Researcher: The target is flagellar protein FlbD from Bacillales: MIKVTRLNGKCFHINALYIDTVESLPDTTITFTNNKKIVVLEKEEEMVEAIIQFYRTVNILGFRNDVEEGT
The starting antibody Fv, numbered sequentially along each chain, is: VH: QITLKESGPTLVKPTQTLTLTCSFSGFSIPRDIGNIGWIRQPPGKALEWLALIDEKDDTYHTTSLKTRLTISKDTSKNQVVLTMTNMDPVDTATYYCARLRKGYTQDSRVADIWGQGTTVTVSS VL: ELVLTQPPSVSAAPGQKVTISCSGSSSDLASYYVSWYQQLPGTAPKLLIYDNDENMSGIPDRFSGSKSGTSATLGITGLQTGDEADYYCGTDDKKLKIGVFGGGTELTVL

Folding the sequences together gives this model.
């Protein structure tokens, strides 16, 4: 889950697994795999970094499980 | 934080061309300026959209004034310029520039940052 | 072209509620998102509400927006003398790709 911010400062969480594209139009626009679009206050670069960290977290949990089980 | 300020002549004679400048500051990348529009308000009357320049430098104008309006961006000076030809006493108004951005649903732009306005009087 | 119609004026006593309507010239307002602006005397307009019902940061909950069919409504409860202002609804004209304002509503707090 990634925290994002609306124009009025309200925060909510989105599932990064369903993000298709992140574009500056000029405001950061997130397109989901179902073609829904939202606009957030976070800069494109901030969103890309958050998405990278999300996938690192998912991979770390999987990697940790493999190491603990001796696989 | 982005700020906008309008500048230009306060008095213009009929038939003259008005040139107004919107200066912006408080941004780190020129793309952060986004969409800039011009809105006017005659004394005691409603707000009226005039023109808009978007992030791709495409321009749009209110239909009734399209032939009189030019909007352009000068990135070297961090300015958007509105030119209005053939001024008439009915064009006496306060002129605002505003930054537009999309809301959450991206279907509508809103003017979230306004300049303080500049009053232009058209009189002989 | 889209035309937004507002009542010219409304009034109510301090502490009471008032509503301001915004009607489109066509049924297409149902597909538009409405914003509301406050203009205090002698000042630039200020964005209050966007996307029909989302308050901007710092705008108290006694200001509310709604949209039903071809009409949008700004509601103000707990009226204060500082709420005396002109109020404008706005949206984008999808054909012209430029904004449109309503004619404005003068709120008087008696």
């Amino acid at each position: 889950m990634i925290k994002v911010t609306r124009l009025n400062g309200k925060c909510f969480h989105i599932n990064a697994l369903y993000i298709d594209t992140v574009e500056s139009l000029p405001d950061t626009t997130i397109t989901f795999t179902n073609n829904k679009k939202i606009v957030v206050l976070e800069k494109e670069e901030e969103m890309v970094e958050a998405i990278i960290q999300f996938y690192r977290t998912v991979n770390i949990l999987g990697f940790r499980n493999d190491v603990e089980e001796g696989t | 934080q982005i700020t906008l300020k309008e500048s230009g002549p306060t008095l213009v004679k009929p038939t003259q061309t008005l040139t107004l400048t919107c200066s912006f500051s408080g941004f780190s990348i020129p793309r952060d300026i986004g969409n800039i529009g011009w809105i006017r308000q005659p004394p005691g009357k409603a707000l009226e959209w005039l023109a808009l320049i978007d992030e791709k430098d495409d321009t749009y104008h209110t239909t009734s004034l399209k032939t009189r309006l030019t909007i352009s961006k000068d990135t070297s000076k961090n300015q958007v310029v509105l030119t209005m030809t053939n001024m008439d006493p009915v064009d006496t108004a306060t002129y605002y520039c505003a930054r537009l951005r999309k809301g959450y649903t991206q279907d509508s732009r809103v003017a979230d940052i306004w300049g303080q306005g500049t009053t232009v009087t058209v009189s002989s | 072209e889209l035309v937004l119609t507002q009542p010219p004026s409304v009034s109510a006593a301090p502490g009471q509620k008032v509503t301001i309507s915004c009607s489109g010239s066509s049924s297409d307002l149902a597909s538009y998102y409405v914003s509301w602006y406050q203009q205090l005397p002698g000042t630039a307009p200020k964005l209050l509400i966007y996307d029909n019902d989302e308050n901007m940061s710092g705008i108290p909950d006694r200001f509310s927006g709604s949209k039903s069919g071809t009409s949008a409504t700004l509601g103000i409860t707990g009226l204060q003398t500082g709420d005396e202002a002109d109020y404008y609804c706005g949206t984008d004209d999808k054909k012209l790709k430029i904004g449109v304002f309503g004619g404005g509503t003068e709120l008087t707090v008696l």

Modeller: The complexes are computed models, and every binding outcome is predicted from them rather than measured.

Researcher: Light M56 in CDR-L2 rests against target L7. Does light M56I make a better or a worse binder?

Modeller: A worse one, by prediction. No reliable pose emerges, so the new contacts are unknown. Possibly flexible methionine fits against target L7 in a way that beta-branched isoleucine cannot. The starting design remains the baseline.

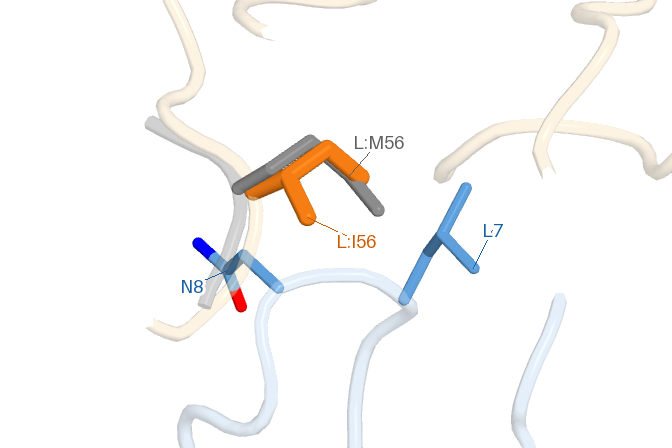
Light M56I is shown near target L7 and N8, with the old side chain gray, the new one orange and target residues blue. These views use one predicted model apiece and draw its polar contacts as dashes; some don't hold up in repeat predictions, and the text doesn't count them.

Researcher: Heavy K102 in CDR-H3 lies against target V39 and hydrogen-bonds through its backbone to target D27. Does heavy K102V make the antibody stick better?

Modeller: No, predicted binding is worse, and lysine stays. The variant's placement is uncertain. Valine has the same backbone groups, so the cost may come from its shorter reach or its effect on loop shape.

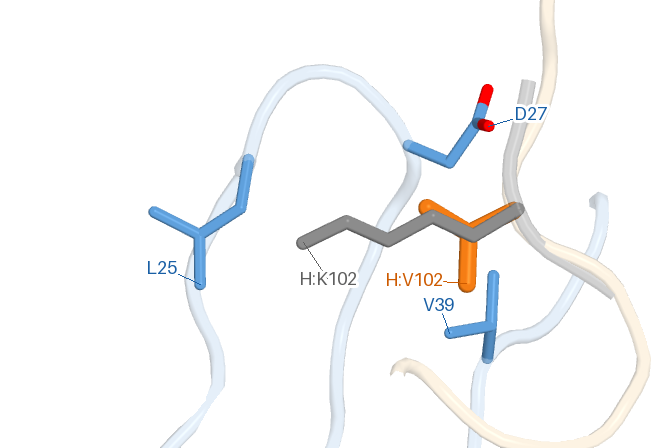
Heavy K102V is shown with target L25, D27 and V39.

Researcher: Heavy E55 in CDR-H2 contacts target L25 and P26. Is heavy E55Y a gain or a loss?

Modeller: A predicted gain, and it becomes the baseline. Tyrosine touches the same pair, and its ring probably suits these nonpolar residues better than a charged carboxylate. The gain comes even though light E54 loses its salt bridge to target R6 and heavy R101 now lies near the likewise positive target K43.

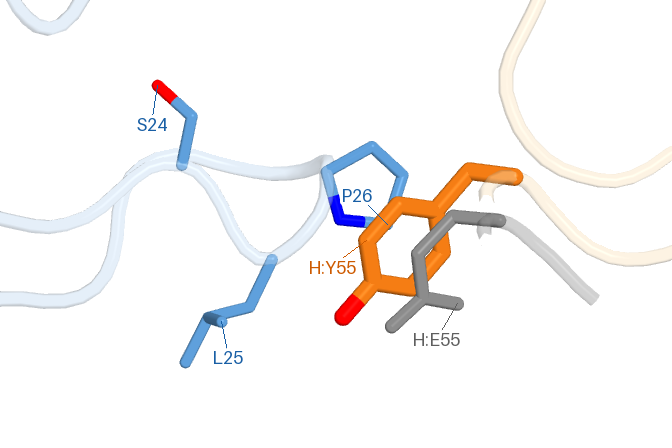
Heavy E55Y is shown with target S24, L25 and P26.

Researcher: The next step pairs heavy Y55F, at that same patch, with heavy Y104A. In CDR-H3, heavy Y104 touches target R6, F12 and I38 and shares a backbone-to-backbone hydrogen bond with target V39. Is binding preserved?

Modeller: No, it is predicted to be reduced, so neither mutation is kept. Heavy F55 still meets target L25 and P26, whereas heavy A104 retains only the backbone bond. The lost ring packing is the likelier cause, though this step does not separate the two mutations.

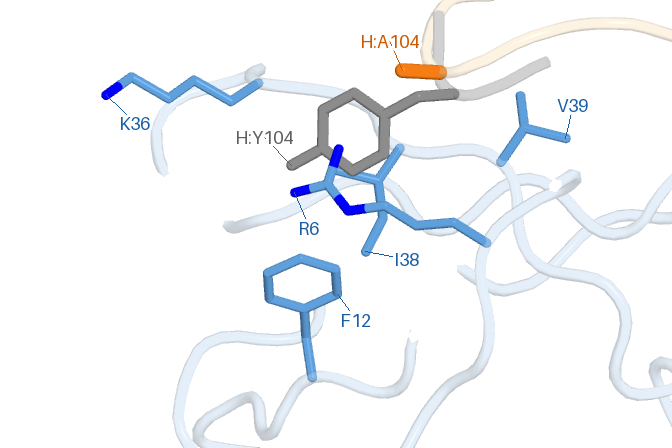
Heavy Y104A is shown with target R6, F12, I38 and V39.

Researcher: Light Y50, a framework residue, sits against target L7 and N8, hydrogen-bonding to the asparagine's backbone and side chain. Is the binder better or worse with light Y50W?

Modeller: Far worse in the prediction, so tyrosine stays. There is no dependable pose to inspect, but the bulkier indole may fit poorly, and it lacks the hydroxyl that can both donate and accept a hydrogen bond.

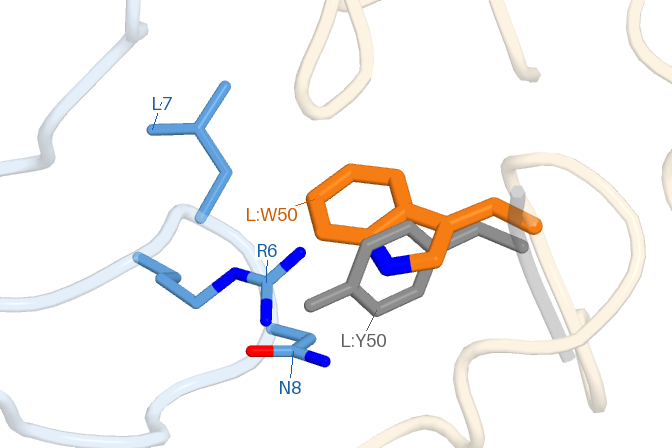
Light Y50W is shown with target R6, L7 and N8.

Researcher: Does light Y50L, replacing that same tyrosine beside target L7 and N8, improve binding?

Modeller: No, it makes computed binding worse and is dropped. Leucine touches target L7 but gives up target N8, and light M56 loses its contact with target L7. Among other shifts, light D51 and E54 form salt bridges to target R6, apparently without compensating. Both replacements suggest that this site favors tyrosine's combination of ring and hydroxyl.

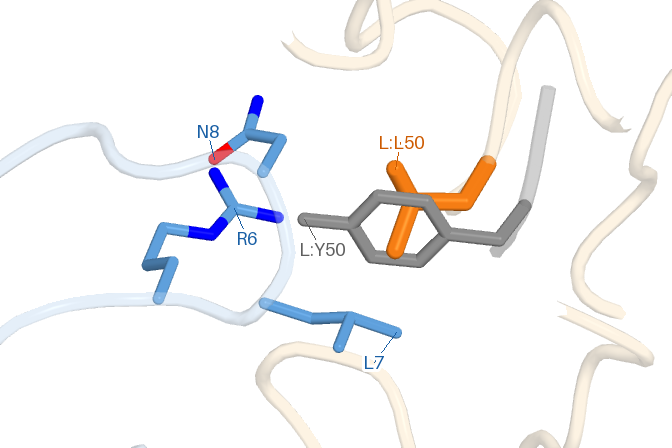
Light Y50L is shown with target R6, L7 and N8.

Researcher: Heavy R101 in CDR-H3 contacts target L7, D27 and L41, forms a salt bridge with that aspartate, and lies near target K43. Is heavy R101G a gain or a loss?

Modeller: A large predicted loss, leaving the baseline unchanged. The variant cannot be placed with confidence. Glycine removes both the charge and the long side chain and may loosen the loop, which probably outweighs any relief from repulsion by target K43.

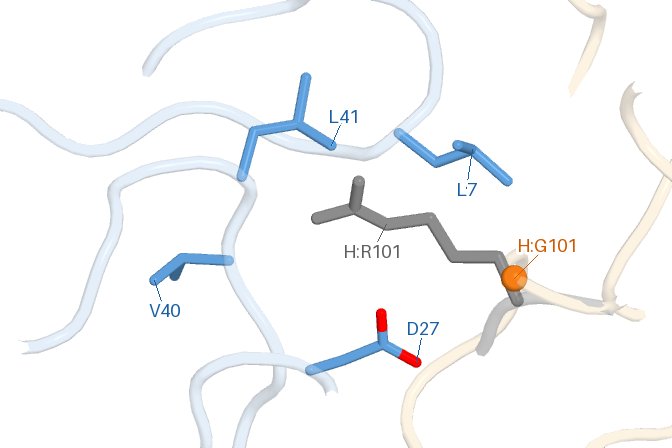
Heavy R101G is laid onto the earlier design's pose, beside target L7, D27, V40 and L41.

Researcher: Heavy Y104 has its ring against target R6, F12 and I38. Is binding preserved with heavy Y104K?

Modeller: No, modelled binding falls, and the mutation is set aside. Lysine keeps the contact with target R6 and the backbone bond to target V39, but loses target F12 and I38. Heavy K102 gains packing against target D27. I infer that the hydrophobic pair prefers a ring to a slender, charged chain.

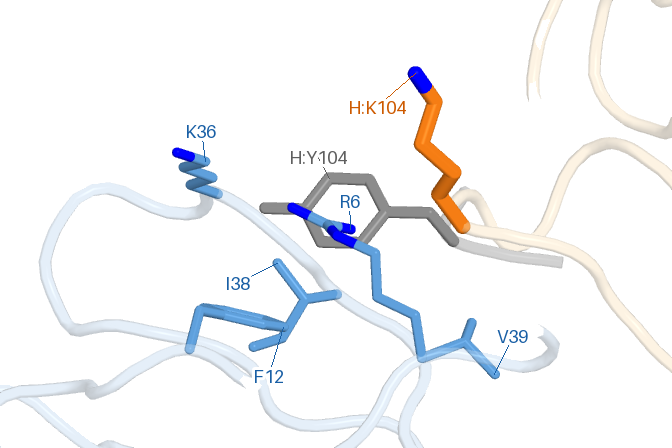
Heavy Y104K is shown with target R6, F12, I38 and V39.

Researcher: Heavy N35 in CDR-H1 only grazes target P26, while heavy R101 pairs with target D27. Do heavy N35S and R101Y together give a better or a worse binder?

Modeller: A far worse one is predicted, and neither is carried forward. No trustworthy pose results. Losing the salt bridge is a plausible cause, but this pair alone cannot assign the blame.

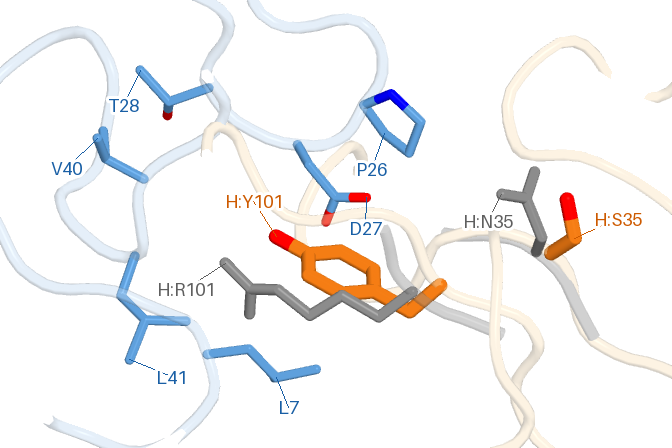
Heavy N35S and R101Y are laid onto the earlier design's pose, near target L7, P26, D27 and L41.

Researcher: Heavy Q106 in CDR-H3 leans on target K37. Does heavy Q106P make the antibody hold on better?

Modeller: Yes, it improves predicted binding and joins the baseline. Proline keeps target K37 and adds target V39, while heavy R101 loses contact with target L41. The compact nonpolar ring probably suits this target strand, and it may also steady the loop by restricting its backbone.

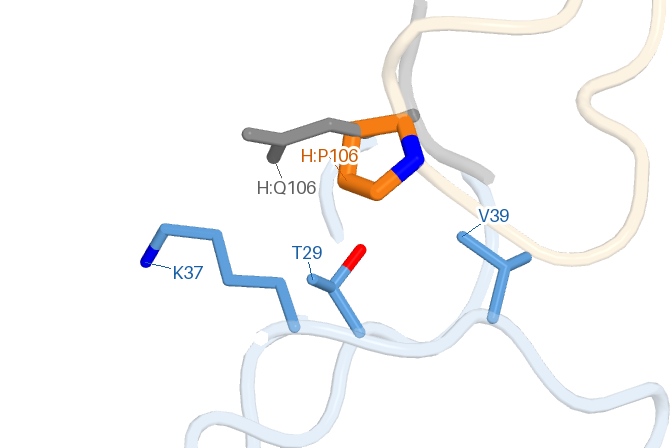
Heavy Q106P is shown with target T29, K37 and V39.

Researcher: Heavy Y55 covers target L25 and P26. Would you call heavy Y55Q a gain or a loss?

Modeller: A large loss, as modelled, so tyrosine remains. Glutamine touches only target P26. Since glutamate also ranks below tyrosine, the patch seems to reward a broad aromatic surface, and merely being uncharged is not enough.

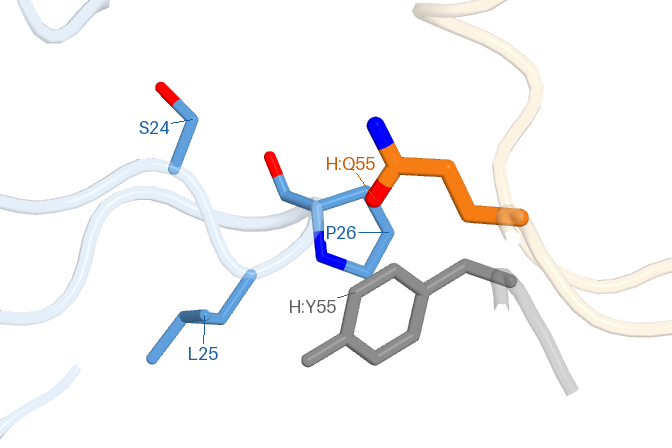
Heavy Y55Q is shown with target S24, L25 and P26.

Researcher: Light S57 in CDR-L2 just brushes target N8. Is binding preserved with light S57N?

Modeller: Yes, it is essentially preserved in the prediction, and the baseline keeps serine. Asparagine makes the same marginal contact, which may be why the swap matters little. Heavy D32 loses its salt bridge to target K43 without an evident cost.

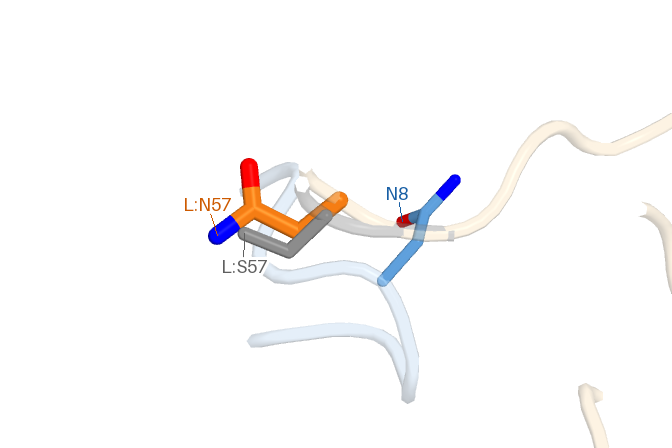
Light S57N is shown with target N8.

Researcher: Heavy R31 in CDR-H1 has glancing contacts with target S24, P26 and E44. Does heavy R31Y make the binder better or worse?

Modeller: Neither; predicted binding stays comparable, and arginine is retained. Tyrosine finds no consistent contact, suggesting that this baseline depends little on the position.

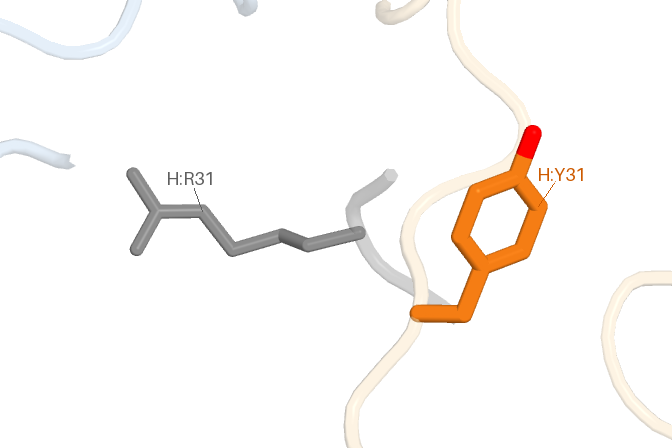
Heavy R31Y is shown with the old binder laid onto the new pose and no target residue close enough to draw.

Researcher: Heavy R101 now touches target L7 and D27, with its salt bridge intact. Does heavy R101Y alone tighten binding?

Modeller: No, it makes predicted binding far worse, so arginine stays. The pose is unresolved, but this mutation is damaging even without heavy N35S. With glycine and tyrosine both faring badly, bulk seems no substitute for a positive charge that reaches target D27.

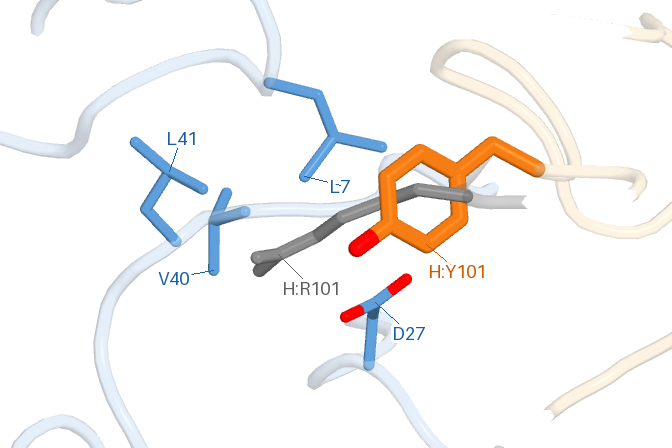
Heavy R101Y is shown with target L7, D27, V40 and L41.

Researcher: Heavy I29 in CDR-H1 has no stable target contact. Heavy Y104 now lies against target F12 and I38, with its backbone bonded to target V39. Is heavy I29D with heavy Y104F a gain or a loss?

Modeller: A computed gain, and both enter the baseline. Heavy D29 meets target K43, where opposite charges may help, though no salt bridge is seen between them. Heavy F104 preserves the packing and backbone bond, so the hydroxyl looks dispensable. Heavy R31 also settles against target P26, and heavy K102 against target D27. Neither mutation can be credited alone.

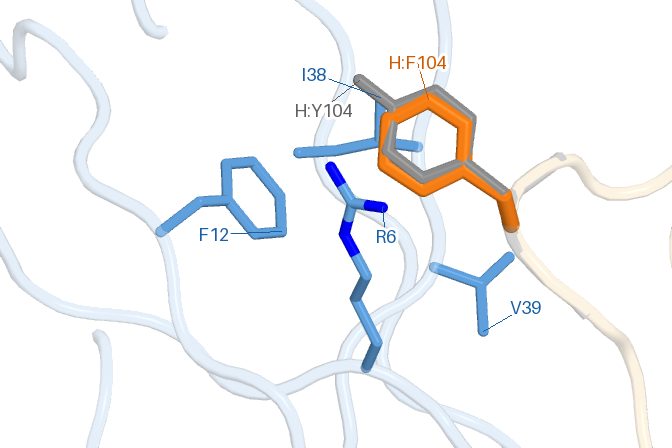
Heavy Y104F is shown with target R6, F12, I38 and V39.

Researcher: Which design ranks best overall?

Modeller: The one carrying heavy I29D, E55Y, Y104F and Q106P. It is predicted to bind far better than the start, with a confidently modelled interface: VH: QITLKESGPTLVKPTQTLTLTCSFSGFSDPRDIGNIGWIRQPPGKALEWLALIDYKDDTYHTTSLKTRLTISKDTSKNQVVLTMTNMDPVDTATYYCARLRKGFTPDSRVADIWGQGTTVTVSS VL: ELVLTQPPSVSAAPGQKVTISCSGSSSDLASYYVSWYQQLPGTAPKLLIYDNDENMSGIPDRFSGSKSGTSATLGITGLQTGDEADYYCGTDDKKLKIGVFGGGTELTVL

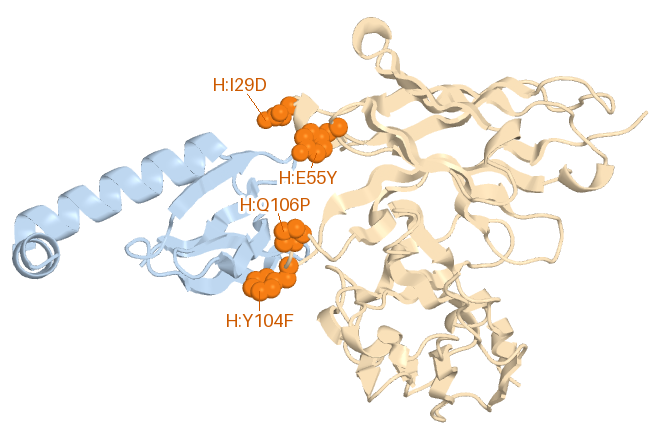
The whole final complex is shown with the target pale blue, the binder pale orange and side chains that differ from the start as orange spheres.

Researcher: What does this target want from a binder?

Modeller: The predictions favor a CDR-H3 that combines charge pairing with nonpolar packing. That means arginine at heavy 101 for target D27, lysine at heavy 102 along target D27 and V39, and proline at heavy 106 against target K37 and V39. Heavy 104 suits an aromatic ring over target F12 and I38, with its backbone bonded to target V39.

Beyond that loop, they favor tyrosine at heavy 55 over target L25 and P26, tyrosine at light 50 to hydrogen-bond with target N8, and methionine at light 56 beside target L7. Aspartate at heavy 29 may help near target K43, although it appears only in a paired step. Heavy 31 and light 57 each tolerate the one replacement tried.

They argue against removing the arginine at heavy 101, trading the rings at heavy 55 or 104 for flexible polar side chains, putting tryptophan or leucine at light 50, and introducing beta-branched residues at heavy 102 or light 56.